Designing a minibinder against a FlgO domain-containing protein

A tyrosine juts from an exposed strand of this target, a FlgO domain-containing protein from Flavobacteriales. Nearby lie helices rich in arginine and lysine. Every structure and binding effect described here was computed, so each is a plausible guess and none is a measurement.

The target sequence: MTSQPRWFTLLATALLGLGSALPNKAAAQTQLYELQGFRELALTHTTIAILPFKGAAFVSPLQSMMQDDADIRREADLRGLEMQATLESWFLKRSERGKFIVQVQPTTETNAILNNNGVTLDNLTERTPQEVAKLLGVDAIVTGTVQARQPSMLAAAAVSWMTQGSSNVNSYAILDLEVYDTEYGELQCNYRKRILRSPWVGESRLLHVLARKTSRRIAYKGKL

The 64-residue starting binder: MAKPEDEMTEEELDALDAAEDANESPGSFDYRGPLPIPEGEPPDFAEKHRKAHEAYLRRQAAER

Predicted structure:
Amino acid sequence: MTSQPRWFTLLATALLGLGSALPNKAAAQTQLYELQGFRELALTHTTIAILPFKGAAFVSPLQSMMQDDADIRREADLRGLEMQATLESWFLKRSERGKFIVQVQPTTETNAILNNNGVTLDNLTERTPQEVAKLLGVDAIVTGTVQARQPSMLAAAAVSWMTQGSSNVNSYAILDLEVYDTEYGELQCNYRKRILRSPWVGESRLLHVLARKTSRRIAYKGKL
Amino acid sequence: MAKPEDEMTEEELDALDAAEDANESPGSFDYRGPLPIPEGEPPDFAEKHRKAHEAYLRRQAAER
């Protein structure tokens, strides 16, 4: 019962150590890919839709002990919906200034169509992006995942005290955003972004920053 | 060192974002072209976009 093999402990430690020694590409701030030909295709587009994003939550051991899994999932889902709405707001802002050339289907209309057809975040992957885009009646869809976390002030103070100020505790957010066109069902753009901010910055502010950066980088910017 | 972002105009924020992009750590990239994707890209990222690019090339060949 108590005699776990020591090699199992060493193996687990080595795997954790190996993981931390991997190239730090997951910590890279920006990764952007744009399919060749997308800018030409984008000029033919009239309307796009933003899907509800899938929220991801960082769950500490303490949080897992103090919160029900359903509550953790609900908070993540609300974060994904907030990302969707925040992206809509920034795309509309850019459009008002002539910096965004397509119309955005209202997210209330998008979500109503999805709900009426039984499409949820849990079953979204059972359909191709093209099938979802056709269901919405748009020329492309914007979809992805988002995570945003503000550390607790008590945890931040404890870490700073224990490390004599040598460890930074930051608010952070991670976005993985994809654009699929309706005509071909192809991944036209993939934008992965990680941001760090002071621990005083809340999650909603992080989403606004992500949406701003996205709206500057997505290739619906202009016609000649 | 930065002026508070809520005091910035959209143009100032875009300049801030562009400067941040220019100074990002190794492993960040901005790729808007044909394959090959730059070395150092995560394997799942490279494979996903290789498949999309191959589909694009097939489509272009069919339109000729």

The binder's acidic first helix faced those basic helices. Its short strand paired with target residues T30 to E34, and its second helix covered the target's tyrosine, Y33. Each candidate was made from the best design so far, and only predicted improvements were kept.

The first candidate was F45->L + H49->Y. Both old residues touched target Y33 and N190, with F45 also reaching Q31 and R192, and H49 reaching L187. Relative to the start, it was predicted to bind about the same. Y49 added a hydrogen bond to target N190 while L45 kept only R192, so gain and loss may have cancelled.

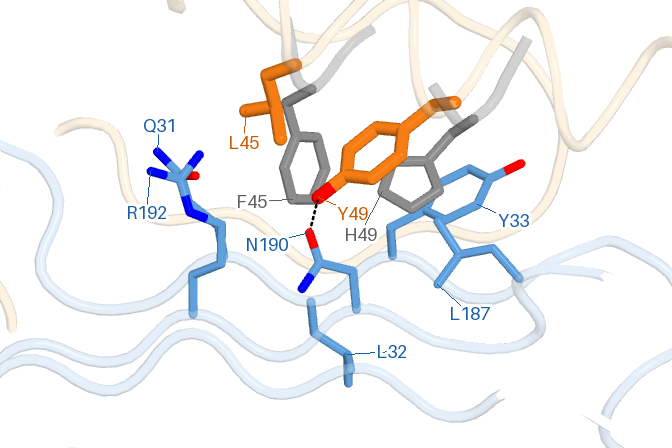
F45->L + H49->Y, with old side chains gray, new ones orange, and target residues including Y33, N190 and R192 blue. The close-ups each come from a single predicted structure, whose polar contacts are dashed; some don't hold up in repeat predictions, and the text doesn't count them.

E20->P replaced a first-helix glutamate that formed a salt bridge with target K213. For this variant, the predicted interface was worse. Proline made no lasting contact and the binder shifted, plausibly because proline both removes the charge and strains a helix.

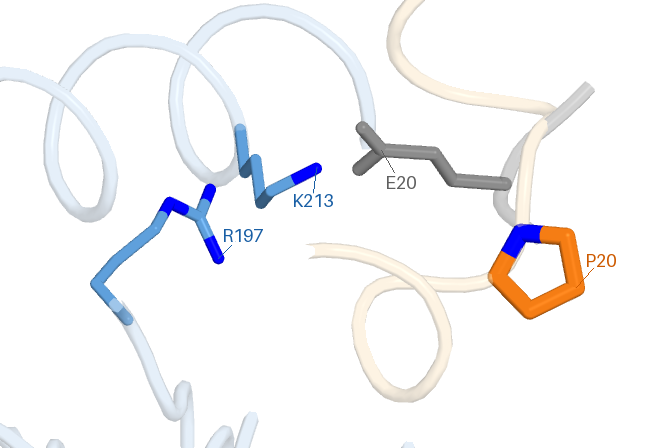
E20->P beside target R197 and K213.

H49->V + R59->T changed the histidine over target Y33 and an arginine that lay against target Y184 and paired with E186. Association was predicted to be strongly disfavored. The binder could not be placed reliably; perhaps it had lost two second-helix anchors together.

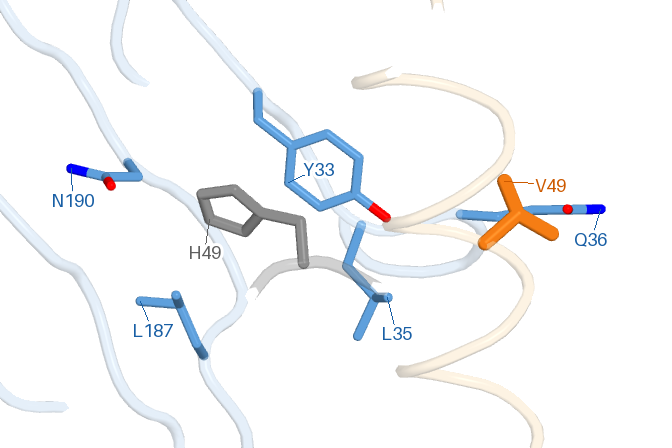
H49->V, overlaid on the earlier pose, near target Y33, L187 and N190.

H53->N altered a second-helix residue resting on target Q36. The variant and the starting design were expected to bind about equally. The asparagine hydrogen-bonded to target Y33 instead, apparently an even trade.

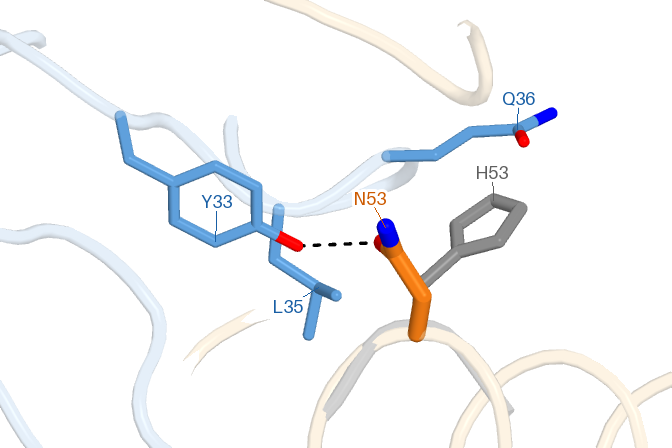
H53->N with target Y33, L35 and Q36.

E11->D shortened a first-helix acid that had no stable partner. Given this replacement, expected binding was essentially unaltered. D11 formed salt bridges with target R97 and K99, but exposed ion pairs may add little when water competes for them.

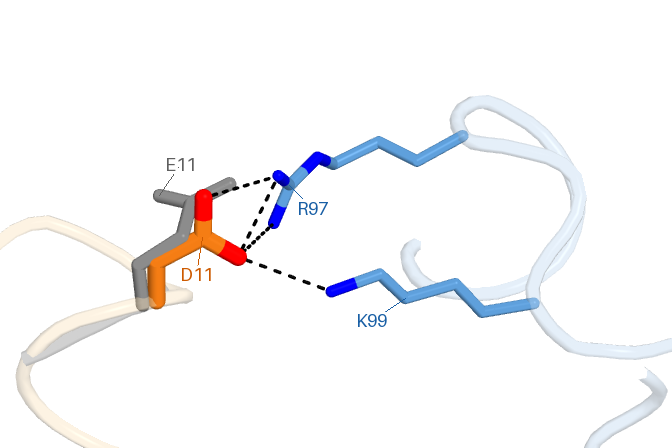
E11->D with target R97 and K99.

H53->N + A55->R changed the histidine on target Q36 and an alanine grazing target E186. Predicted binding roughly stayed put. R55 paired with E186, but N53 made only faint contact and binder F29 lost its backbone bonds to the target strand, possibly offsetting the gain.

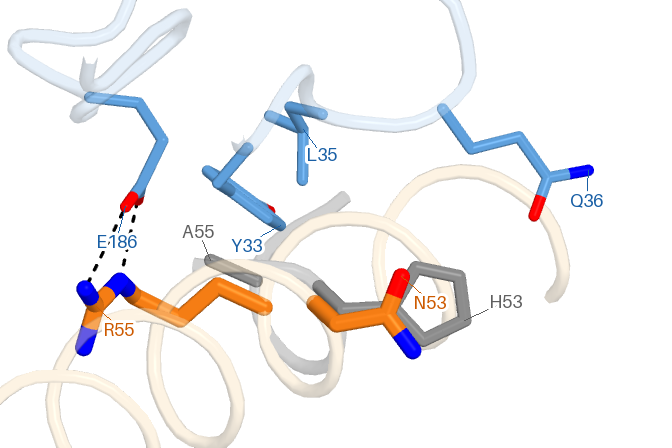
H53->N + A55->R near target Y33, Q36 and E186.

R32->L replaced a strand arginine that paired with target E34 but sat near the like charges of R39 and R217. It was expected to bind about as well as the start. The binder shifted, its new L32 met target R194, and strand hydrogen bonds were lost. Relief from repulsion may have compensated.

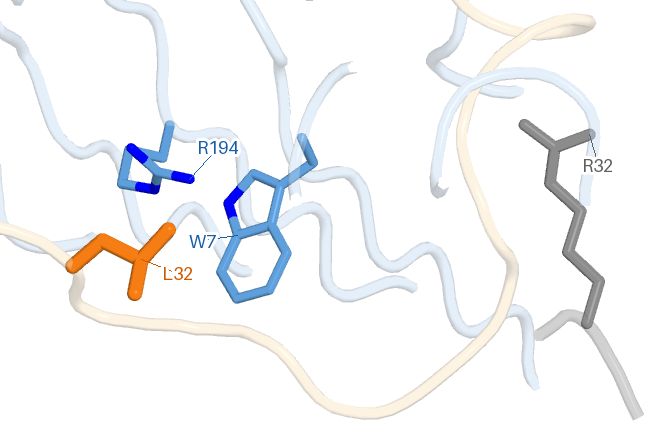
R32->L near target W7 and R194, with the old binder overlaid on the new pose.

Next came D21->E + D30->T + E41->V + H49->Y. D21 had paired with target K193, R216 and R217, and D30 with R217; E41 was a free loop residue, and H49 covered target Y33. The modelled interface was better, and this became the best design so far. E21 kept both arginines and reached target T30. The binder's own T30 lay against target L32 and hydrogen-bonded to R217, Y49 rested on target Y33, and V41 stayed free. Added packing may have helped, though no single replacement can be credited.

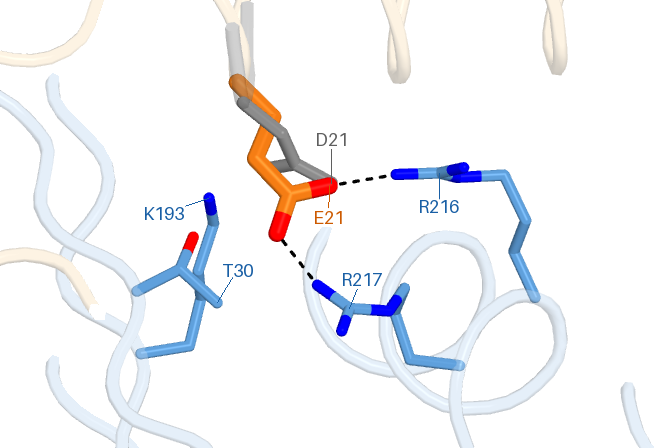
D21->E among target T30, K193, R216 and R217.

A18->L + Y56->N changed an alanine skimming target R216 and a second-helix tyrosine lying across target L35, Q36 and G37. Predicted association was disfavored relative to the best design so far. L18 gained nothing and N56 lost contact, suggesting that the ring's broad surface was missed.

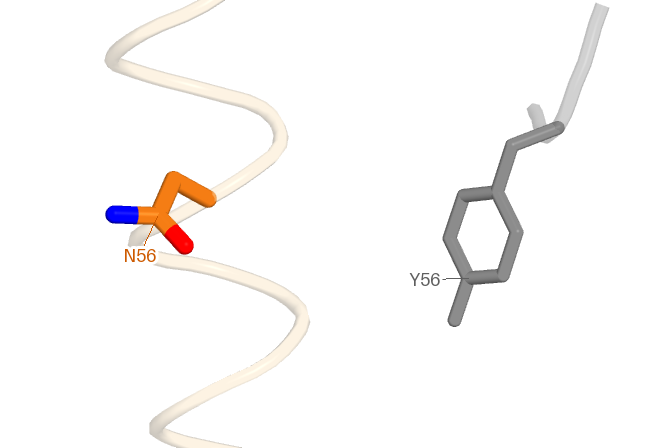
Y56->N, with the old binder overlaid on the new pose and no target residue close enough to draw.

E10->Q + A18->E + Y31->I + R59->Y spanned both helices and the strand. E10 had paired with target R94 and R97, A18 skimmed R216, Y31 bonded to the target strand and touched Y33, and R59 paired with E186. The variant was computed to bind far more weakly. No reliable arrangement emerged, so lost salt bridges and lost aromatic packing are only possible causes.

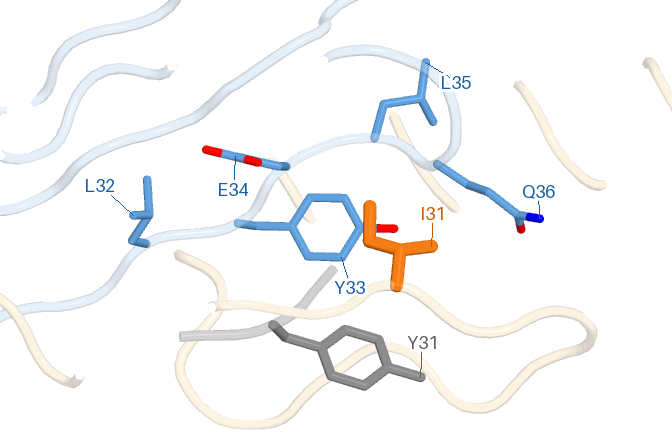
Y31->I, overlaid on the earlier pose, along target L32 to Q36.

E10->Q + E21->D + T30->D + A55->R neutralized the acid facing target R94 and R97, reverted both partners of target R217, and enlarged the alanine on target E186. Binding was expected to be diminished. D21, D30 and R55 all formed salt bridges, whereas Q10 kept only uncharged contacts. That lost charge, the reversions, or both could be responsible.

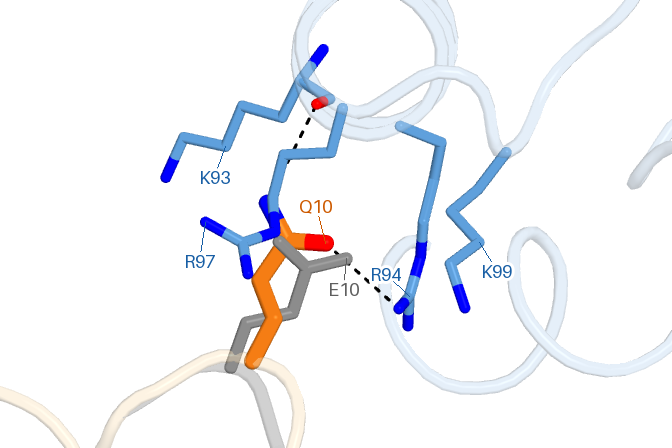
E10->Q near target R94 and R97.

E20->I put a hydrophobic side chain in place of the partner of target K213. Predicted binding went down sharply. Isoleucine hardly reached the lysine. Since proline had also fared worse here, the position likely needs its negative charge.

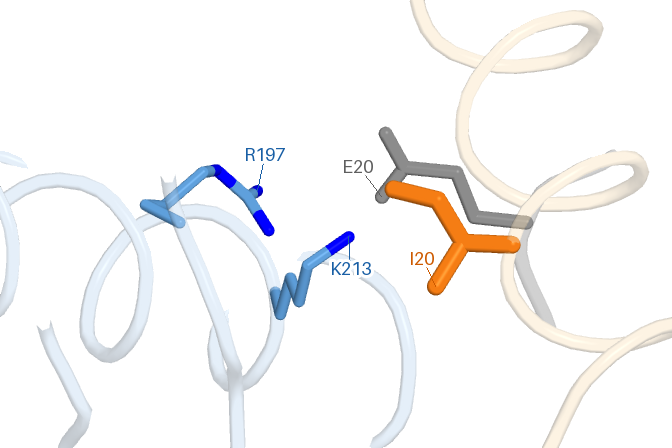
E20->I beside target R197 and K213.

E21->F + Y49->F replaced the acid pairing with target R216 and R217 and the tyrosine on target Y33. Relative to the best design so far, it was predicted to bind worse. F49 spread onto target L187, C189 and N190, but F21 retained only target T30. The missing salt bridges may have outweighed the extra packing.

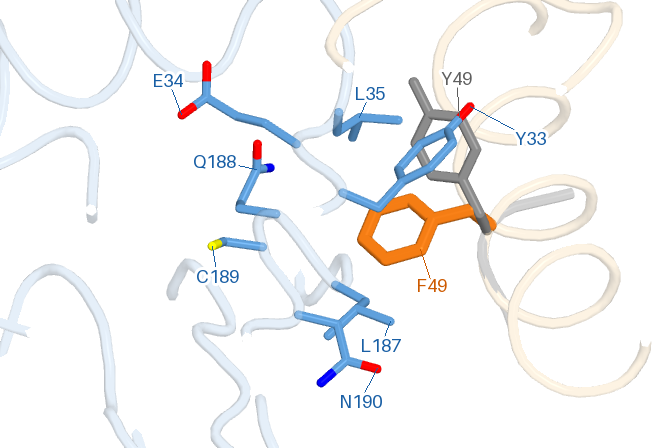
Y49->F among target Y33, L187, C189 and N190.

T30->E + H53->N changed the binder threonine touching target L32 and R217 and the histidine on target Q36. The interface was predicted to bind better, and both replacements were kept. E30 formed a salt bridge with R217, N53 hydrogen-bonded to target Y33, and binder G33 gained backbone bonds to target E34 and Q36. H53->N alone had been neutral, which hints at the glutamate, although the background differed.

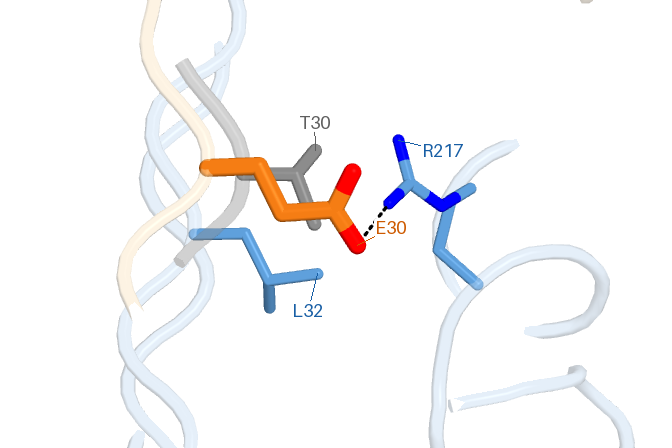
T30->E with target L32 and R217.

L13->D + A18->E added acids to the first helix, where L13 leaned on target R212 and A18 skimmed R216. Modelled association was disfavored. D13 paired with R212, but binder E5 lost that same arginine and E18 found no partner. The acids may have been competing.

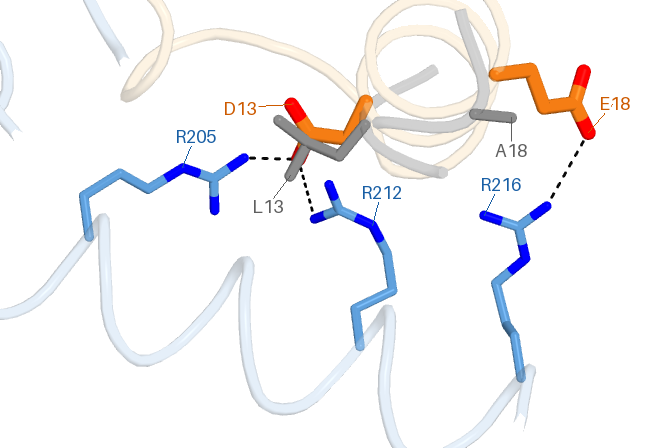
L13->D + A18->E near target R205, R212 and R216, with the old binder overlaid on the new pose.

R32->N + G33->V altered the strand where R32 paired with target E34 and G33 bonded to the backbone of E34 and Q36. The variant was predicted to bind far more weakly than the best design so far. The binder shifted, leaving both new residues with only glancing contacts elsewhere. Since replacing R32 had been tolerated earlier, crowding by valine is the likelier cause.

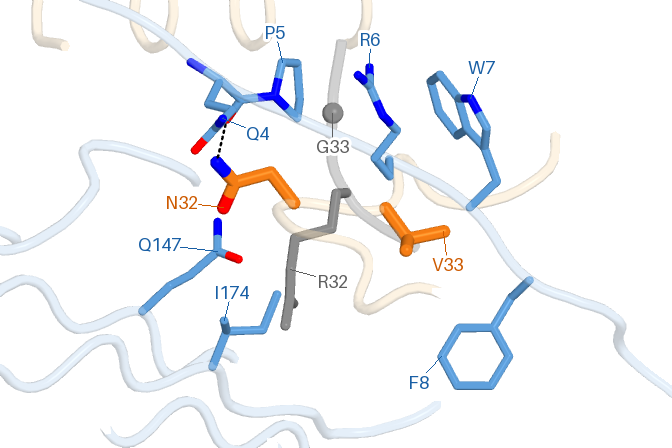
R32->N + G33->V near target W7, Q147 and I174, with the old binder overlaid on the new pose.

F45->L trimmed a ring that by now touched target D176 and R192. Expected binding was improved, and the replacement was kept. L45 settled against target Q31 and R192, and binder D44 regained its salt bridge with R192, perhaps because leucine left more room. Paired with H49->Y on the starting design it had been neutral, so context seems to matter.

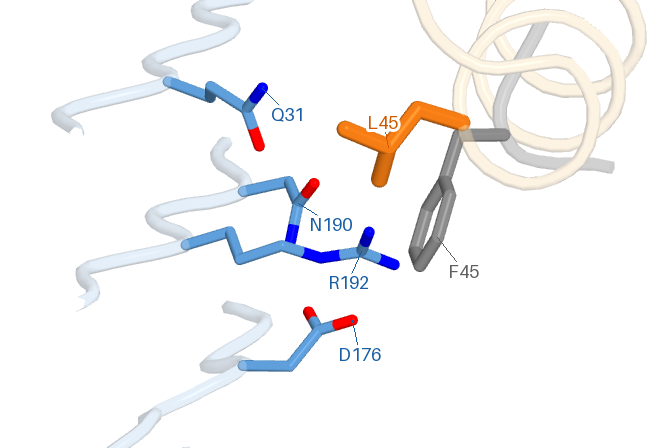
F45->L among target Q31, D176, N190 and R192.

In D6->N + E20->R + P42->T + Y56->S, the old D6 had paired with target R205 and E20 with R197 and K213, while P42 brushed target Q31 and Y56 met L35 and Q36. Computed binding fell steeply. No dependable placement was found, but an arginine facing positive charges and the loss of the tyrosine both fit earlier setbacks.

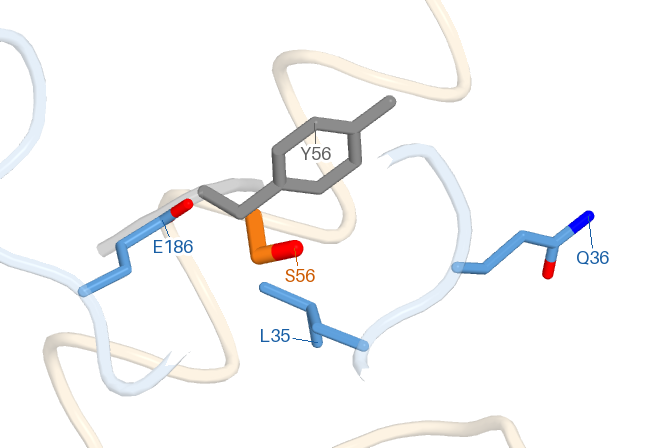
Y56->S near target L35, Q36 and E186.

The best design overall carried D21->E + D30->E + E41->V + F45->L + H49->Y + H53->N and was predicted to bind far better than the start.

Its sequence: MAKPEDEMTEEELDALDAAEEANESPGSFEYRGPLPIPEGVPPDLAEKYRKANEAYLRRQAAER

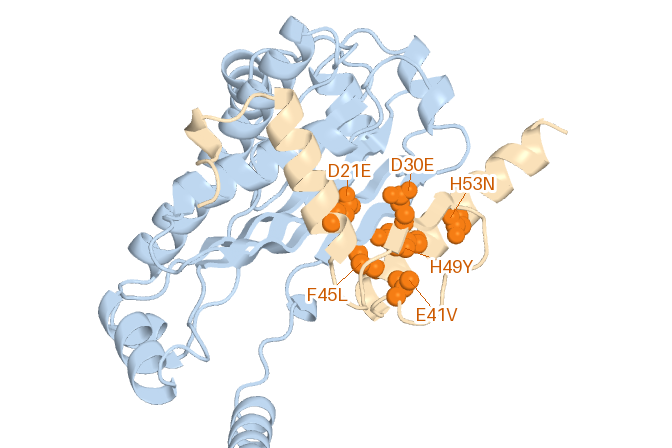
The final complex, with the target pale blue, the binder pale orange, and side chains that differ from the start as orange spheres.

For this target, the predictions favor a first helix with well-placed acids: E10 facing target R94 and R97, D17 facing R212 and K213, E20 facing R197 and K213, and E21 facing R216 and R217. They favor a binder strand paired through F29, Y31 and a small G33, with glutamate at position 30 reaching target R217. On the second helix they favor leucine at 45 beside target R192, tyrosine at 49 and asparagine at 53 against target Y33, an aromatic ring at 56 over target L35, and arginine at 59 for target E186.

They argue most directly against removing the acid at binder position 20. Less certainly, because the replacements came in groups, they discourage neutralizing positions 10 and 21, crowding extra acids into 13 and 18, enlarging 33, shrinking 56, or giving up the positive charge at 59.